# Antibody mutants against a Phaseolus vulgaris helical protein

The target is the bifunctional inhibitor/plant lipid transfer protein/seed storage helical domain-containing protein from Phaseolus vulgaris.

Target sequence: MVWPTRLSEGQMPASCDEYNPLFSPCVPYLVNPDFGIPSPRCCAGAAQVFGKANNPAAIQKLCTCLVVTMPSLSFKPQKLTQLSAACKIKLLFPIDKCIKA

Starting antibody Fv, with heavy and light chains each numbered sequentially: VH: EVQLVESGGGLVQPGGSLRLSCAASGFTSSDLDMHWVRQAPGKGLEWVAYIIAEYSYTSYADSVKGRFTISADTSKNTAYLQMNSLRAEDTAVYYCARVSDGDGEYIDYWGQGTLVTVSS VL: DIQMTQSPSSLSASVGDRVTITCRASQSIGDSLAWYQQKPGKAPKLLIYSASSLQSGVPSRFSGSRSGTDFTLTISSLQPEDFATYYCQQYAGLPYTFGQGTKVEIK

This is the structural model for those sequences.
């Protein structure tokens, strides 16, 4: 199972390339509602991704990239909230609302 | 040939400090993705700490959080465990262990271990 | 945290016996379970990863299986070099946790 950039990447904006290798380990967790534990590499990558979202422009960029990516993976916004909690990452913004838009 | 060599163990009084080193060589990947696992005399295995140097990611067992610090020097392919405020229950053989390069994040190589004895 | 309950804590067996050791995870971990062998004074050695995959260089008499959250290590015909302590370990999430160990002794 791979991040969309491996199979259908041609649709992802170039500005989102920095997130792909960081979030790729999280794909098994995000797309599988029954796989309940994010791996250590997933948590490490997620911490860097969410850490970059520390100002309004960075938050908007992350939200844009998630909106482009989420439909192709069919993951639920709740999995992102669960991910941050399971990895003990403090989010400075409501990431689930960014995807619901 | 792959090797993990721990060093820095020894006898220390309660409240003291030690710094363990784990030198890695012979691996095809340059990533330092390393665990420390300890084993008290006659007891089972207990995970202690984890580092992914590339991500500046660290994680600790609750029993050592705030007292131990894991770090890495990628230029030397070496991971470290700084142990402060040592207690008698920290007495153990400390192993460094490498995560597999494969699909899983399982440990596939262990060092020989270094003994830490905390005794008054 | 994920608890790994390993049983039995020890067993006595003869060369040639079939030996089974079990571990139960307190929650779903998928196939993210490894089995290690440890001889006195030595580091653990990986036997099985991903619940059932045999590590390179490990004899085929070792096998692993999963049923839900129950995991089994089997030694089909015990050999003299197999007398050791065995540990399961989940690597689905941190903190990594180990079973309490099973000491396999000669009868």
């Amino acid at each position: 199972m791979v991040w969309p950039t491996r199979l259908s990447e041609g649709q992802m904006p170039a500005s989102c390339d920095e997130y792909n290798p960081l979030f790729s380990p999280c794909v098994p967790y995000l797309v599988n509602p029954d796989f309940g534990i994010p791996s250590p590499r997933c948590c490490a990558g997620a911490a860097q991704v969410f850490g970059k979202a520390n100002n309004p422009a960075a938050i908007q960029k992350l939200c844009t990239c998630l909106v482009v990516t989420m439909p192709s993976l069919s993951f639920k916004p709740q999995k992102l909230t669960q991910l941050s909690a399971a990895c003990k990452i403090k989010l400075l913004f409501p990431i689930d609302k960014c995807i619901k838009a | 040939e792959v090797q993990l060599v721990e060093s820095g163990g020894g006898l220390v009084q309660p409240g003291g400090s030690l710094r363990l080193s784990c030198a890695a060589s012979g691996f095809t990947s340059s990533d330092l993705d390393m665990h420390w696992v300890r084993q008290a005399p006659g007891k089972g295995l207990e995970w202690v700490a984890y580092i992914i140097a590339e991500y500046s990611y660290t994680s600790y067992a609750d029993s050592v959080k705030g007292r131990f610090t894991i770090s890495a020097d990628t230029s030397k392919n070496t991971a470290y465990l700084q142990m402060n405020s040592l207690r008698a229950e920290d007495t153990a053989v400390y192993y460094c262990a490498r995560v597999s390069d494969g699909d899983g994040e399982y440990i596939d190589y262990w060092g020989q271990g270094t003994l830490v004895t905390v005794s008054s | 945290d994920i608890q790994m309950t390993q049983s039995p804590s020890s067993l006595s067996a003869s060369v040639g016996d079939r030996v089974t050791i079990t571990c139960r995870a307190s929650q779903s971990i998928g196939d993210s379970l490894a089995w290690y062998q440890q001889k006195p004074g030595k580091a653990p050695k990986l036997l099985i990863y991903s619940a059932s995959s045999l590590q390179s260089g490990v004899p085929s008499r070792f096998s692993g299986s999963r049923s839900g959250t129950d995991f089994t290590l089997t030694i089909s015909s015990l050999q003299p070099e197999d007398f050791a302590t065995y540990y399961c370990q989940q690597y689905a999430g941190l903190p990594y946790t180990f079973g309490q160990g099973t000491k396999v002794e000669i009868k």

All structures and outcomes here are computed predictions, and none has been checked by experiment.

## Heavy CDR-H2 and CDR-H1

Problem: With the starting design as the parent sequence, what does heavy A53S in CDR-H2 do?

Solution: Predicted binding is essentially unchanged, and the mutation is not kept. Neither alanine nor serine makes a lasting contact with the target, so the added hydroxyl probably has nothing to engage.

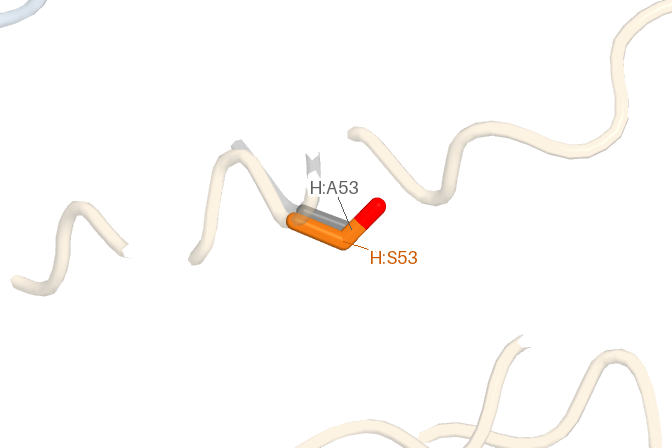
Heavy A53S, with the old side chain gray and the new one orange; target residues, blue in close-ups, are too distant to appear here. Here and below, any dashes link polar atoms that lie close in one sampled model; the text goes by what most predictions agree on, which may be fewer bonds.

Problem: How does heavy Y57G, in the same loop, fare?

Solution: It brings a large predicted loss and is discarded. The tyrosine lies against C43 and A44 in a target helix, whereas the mutant cannot be placed reliably. Removing the ring likely removes an important packing surface.

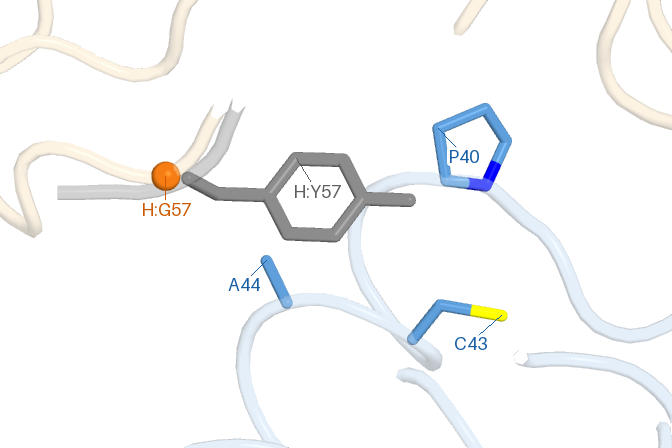
Heavy Y57G laid onto the parent's pose, with target P40, C43 and A44.

Problem: What follows from heavy D33T in CDR-H1?

Solution: Predicted binding is reduced, so the parent sequence stands. The aspartate forms a salt bridge with target R41, which neutral threonine cannot do. That may explain the loss, although the mutant's binding geometry is uncertain.

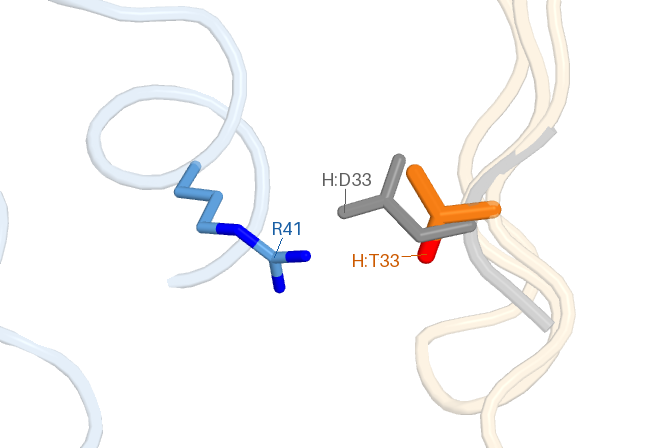
Heavy D33T beside target R41.

Problem: And if the mutation is heavy D33W?

Solution: Tryptophan is expected to reduce affinity sharply and is rejected. No dependable arrangement of the complex emerges. Besides giving up the charge that pairs with target R41, the bulky ring may crowd the site.

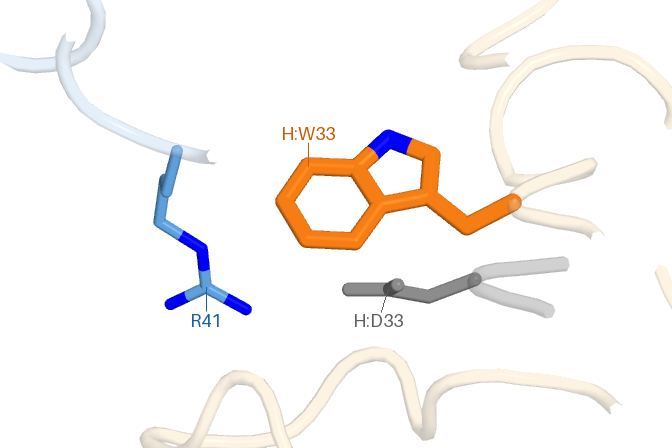
Heavy D33W beside target R41.

Problem: What is the effect of heavy E54Y in CDR-H2?

Solution: It is predicted to impair binding, and glutamate stays. Heavy E54 only grazes target Q48, and the mutant has no well-defined placement, so these contacts do not explain the loss.

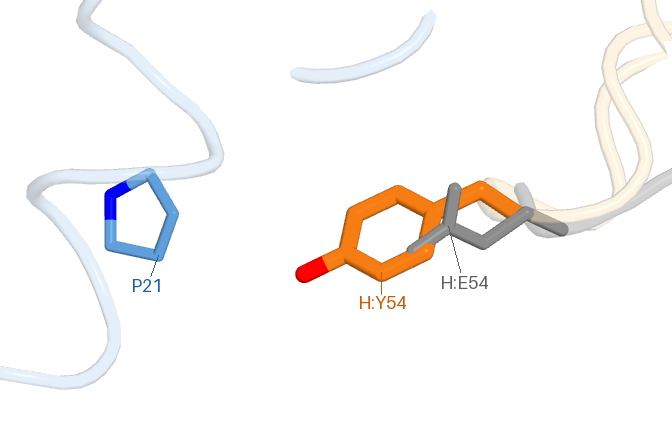
Heavy E54Y near target P21.

Problem: How does heavy Y57N compare with the parent sequence?

Solution: This mutant shows a predicted loss and is set aside. Its position on the target is unresolved. A short polar amide is probably a poor substitute for the broad ring that covers target C43 and A44.

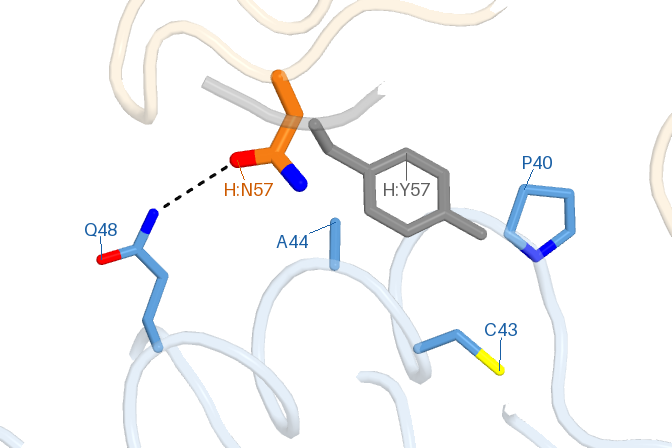
Heavy Y57N with target P40, C43, A44 and Q48.

## Light CDR-L1 and heavy CDR-H3

Problem: What happens with light G30S in CDR-L1?

Solution: Predicted binding is improved, and the mutation joins the parent sequence. Glycine has no stable contact, but serine rests against D34 and F35 in a target loop. Light S28 also gains a hydrogen bond to the backbone of target D34. Serine may both add contact surface and steady CDR-L1, since it allows fewer backbone shapes than glycine.

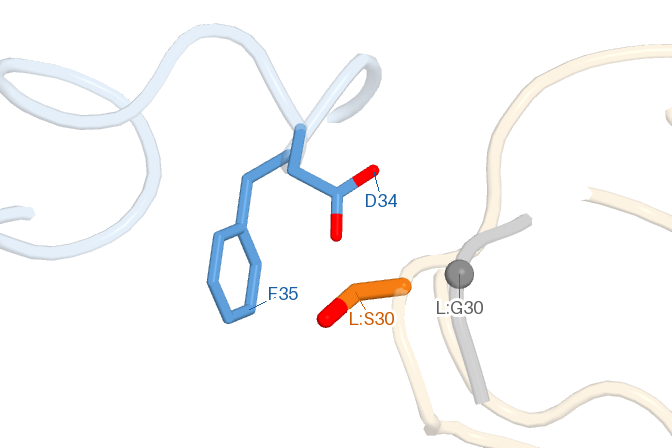
Light G30S with target D34 and F35.

Problem: What does heavy G102P do in CDR-H3?

Solution: Predicted binding is greatly reduced, so glycine remains. Proline touches target R41, where glycine has no consistent partner. However, heavy E105 loses its hydrogen bond to the target R41 backbone, and light S28 loses its bond to the target D34 backbone. The rigid ring may shift the fit, costing more than its new contact provides.

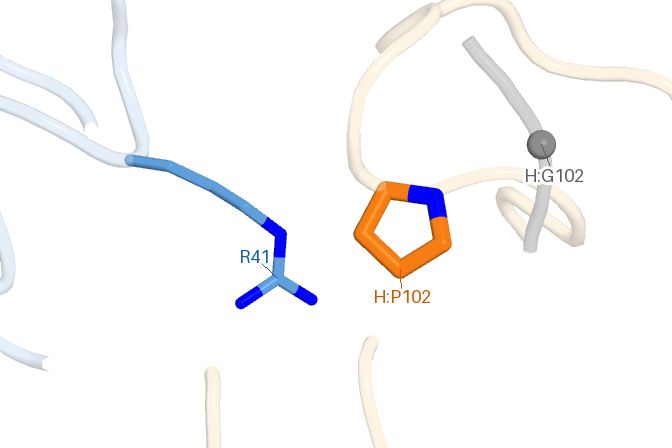
Heavy G102P near target R41, with the parent laid onto the mutant's pose.

Problem: How does the nearby mutation heavy G104V turn out?

Solution: It is predicted to impair binding severely and is dropped. The glycine makes no persistent contact, and the mutant's placement is unreliable. Contacts offer no explanation, though the loop may need a shape that branched valine resists.

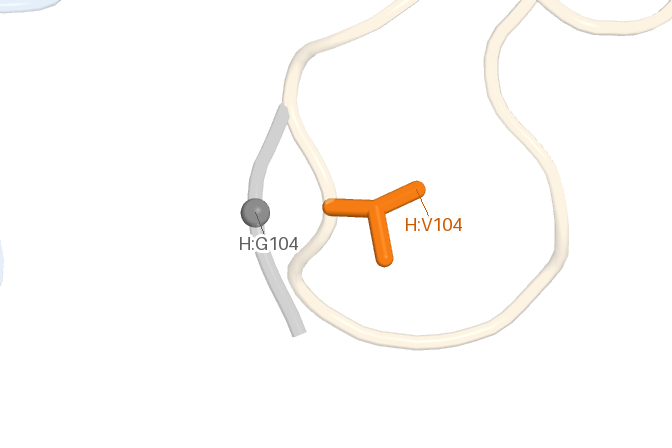
Heavy G104V, with no target residue near enough to draw.

Problem: What comes of heavy E105Y, the next position along?

Solution: The result is a large predicted loss, and the parent sequence is retained. Glutamate hydrogen-bonds to target S39 and the R41 backbone while lying against R41. The mutant finds no convincing orientation. A carboxylate suits the exposed backbone NH groups at the start of a helix, a role tyrosine probably cannot fill.

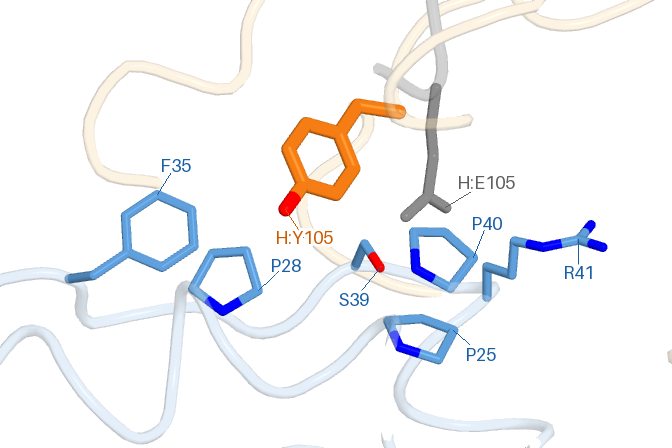
Heavy E105Y with target residues including F35, S39, P40 and R41.

## Heavy residues along the target helix

Problem: What does heavy Y57D do in CDR-H2?

Solution: Aspartate is expected to reduce affinity greatly and is not adopted. Tyrosine's packing against target C43 and A44 gives way to an ill-defined complex. Glycine, asparagine and aspartate all fall short here, which suggests that the large ring matters.

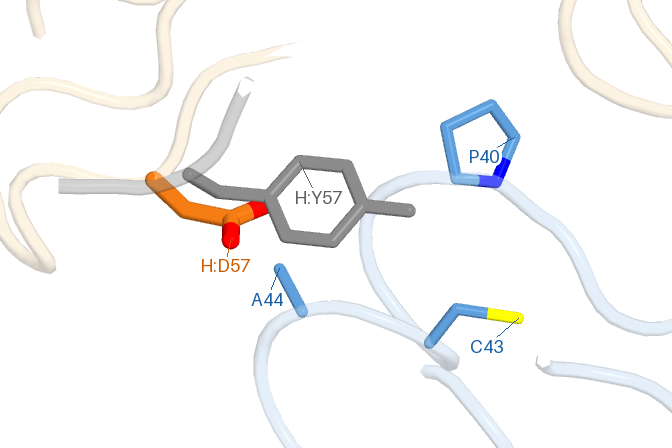
Heavy Y57D with target P40, C43 and A44.

Problem: How does heavy Y55L, in the same loop, compare?

Solution: It gives a predicted gain and enters the parent sequence. Tyrosine contacts target L22 and A44, while leucine retains only A44 of these. The backbone hydrogen bond to target Q48 survives. The smaller hydrophobic side chain may sit more comfortably against the helix, but no new contact accounts for the gain.

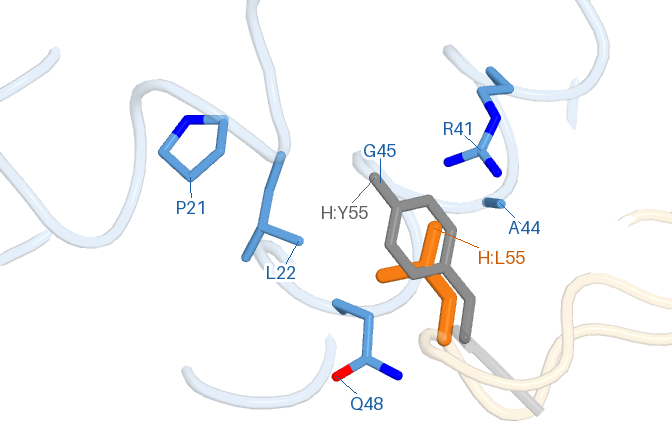
Heavy Y55L with target residues including L22, A44, G45 and Q48.

Problem: What is the outcome of heavy D33R in CDR-H1?

Solution: Predicted binding falls steeply, and aspartate is kept. The mutant has no trustworthy placement, and a positive charge in place of the salt bridge would likely repel target R41. Every replacement tried here removes the negative charge, and every one fares worse.

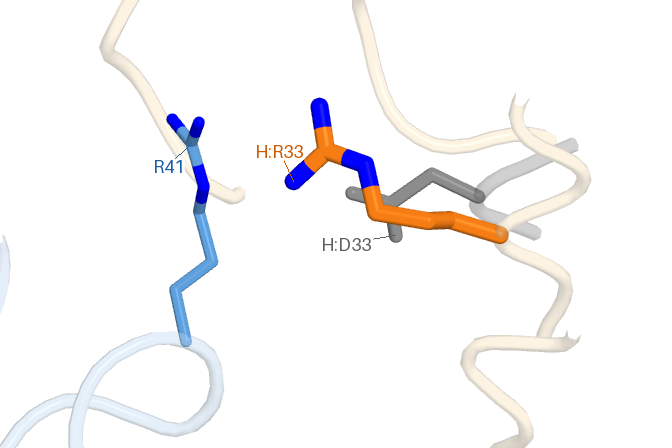
Heavy D33R beside target R41.

Problem: What happens with heavy I52L in CDR-H2?

Solution: It is predicted to impair binding strongly and is discarded. Isoleucine presses against target R41, whereas leucine merely brushes target A44. Heavy L55 gains contact with target L22, but heavy E54 loses a salt bridge it makes to target R41 in the current parent sequence. The two side chains are isomers, so branching probably determines the fit around that arginine.

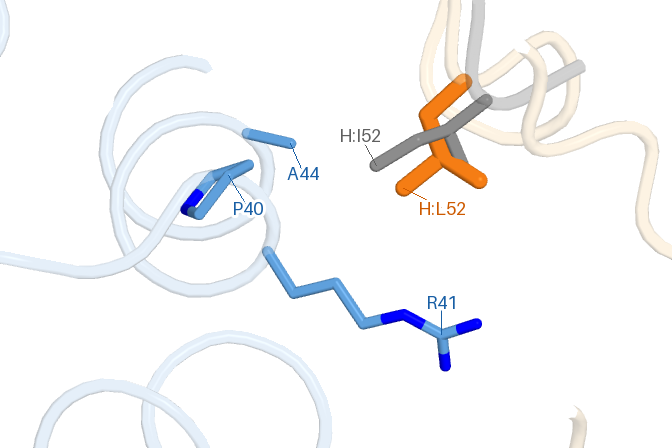
Heavy I52L with target P40, R41 and A44.

## Surrounding positions in CDR-H1, CDR-H3 and CDR-L3

Problem: What is the effect of heavy S30N in CDR-H1?

Solution: Predicted binding stays about the same, and the parent sequence is left alone. Neither polar side chain holds a contact with the target, which fits the neutral result.

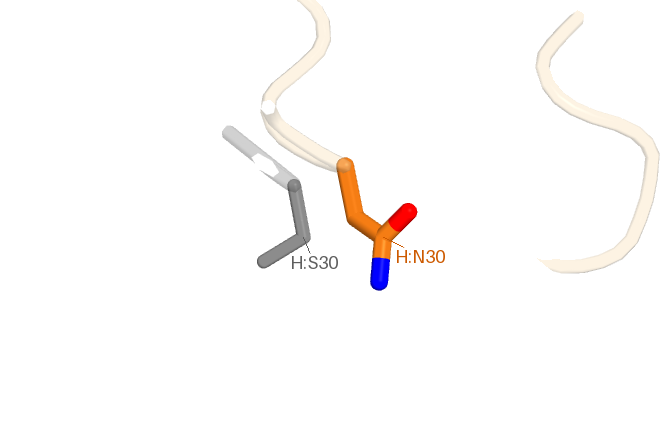
Heavy S30N, with no target residue close enough to show.

Problem: How does heavy G104V fare now that the parent sequence carries heavy Y55L?

Solution: Again there is a large predicted loss, and glycine stays. Neither residue steadily engages the target, but the salt bridge between heavy E54 and target R41 disappears. This suggests an indirect effect, perhaps through the shape of CDR-H3.

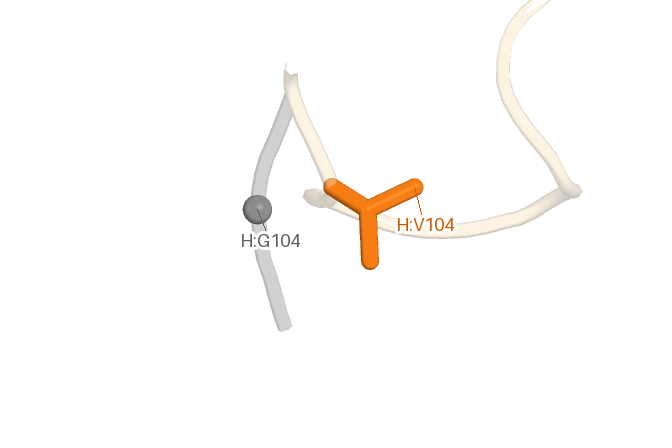
Heavy G104V, with the target too distant to draw.

Problem: What does light Y91H do in CDR-L3?

Solution: Histidine is expected to enhance affinity and is carried forward. Neither ring has a stable target contact. Yet backbone-to-backbone hydrogen bonds appear between light S28 and target G36, and between light S30 and target D34. The smaller ring may let neighbouring CDR-L1 settle against the target loop.

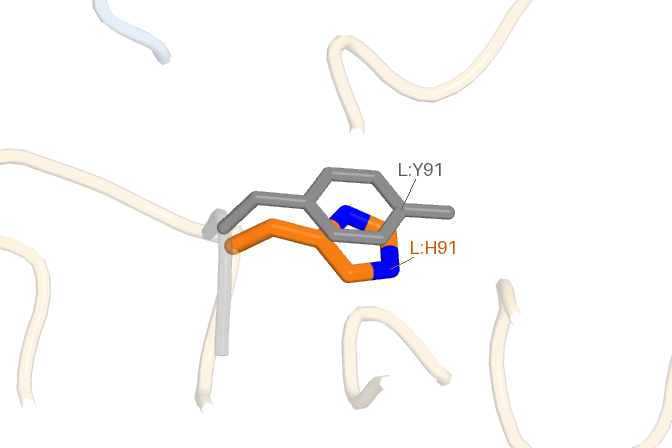
Light Y91H, with no target residue within drawing range.

## The whole interface

The best design combines heavy Y55L with light G30S and Y91H. Its predicted binding is much improved over the start, with moderate confidence in the modelled interface.

Final sequence: VH: EVQLVESGGGLVQPGGSLRLSCAASGFTSSDLDMHWVRQAPGKGLEWVAYIIAELSYTSYADSVKGRFTISADTSKNTAYLQMNSLRAEDTAVYYCARVSDGDGEYIDYWGQGTLVTVSS VL: DIQMTQSPSSLSASVGDRVTITCRASQSISDSLAWYQQKPGKAPKLLIYSASSLQSGVPSRFSGSRSGTDFTLTISSLQPEDFATYYCQQHAGLPYTFGQGTKVEIK

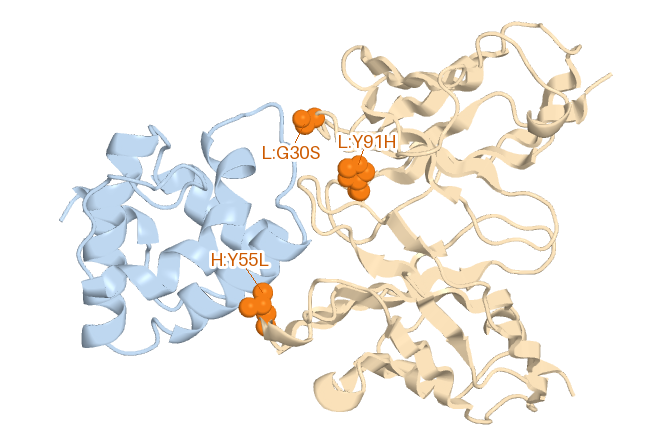
The final complex, with the target pale blue, the binder pale orange and the mutated side chains as orange spheres.

At the start of the target helix, the predictions favor acidic partners: heavy D33 for the charge of target R41, and heavy E105 for its backbone and target S39. They also favor closely fitted hydrophobic packing, with branched heavy I52 against target R41, aromatic heavy Y57 over target C43 and A44, and leucine at heavy 55 beside target A44. Heavy Y50 and light L94 and Y96 surround target P40, although no mutant tests them.

Along the target loop from D34 to G36, the predictions favor a small polar serine at light 30 and hydrogen bonds from CDR-L1, apparently helped by histidine at light 91. In the final model, light R66 also forms a salt bridge with target D34, and light I2 lies against target I37; both are untested.

The changes to avoid, on these predictions, are removing the acids at heavy 33, 54 or 105, shrinking heavy Y57, altering the branching of heavy I52, and putting proline at heavy G102 or valine at heavy G104.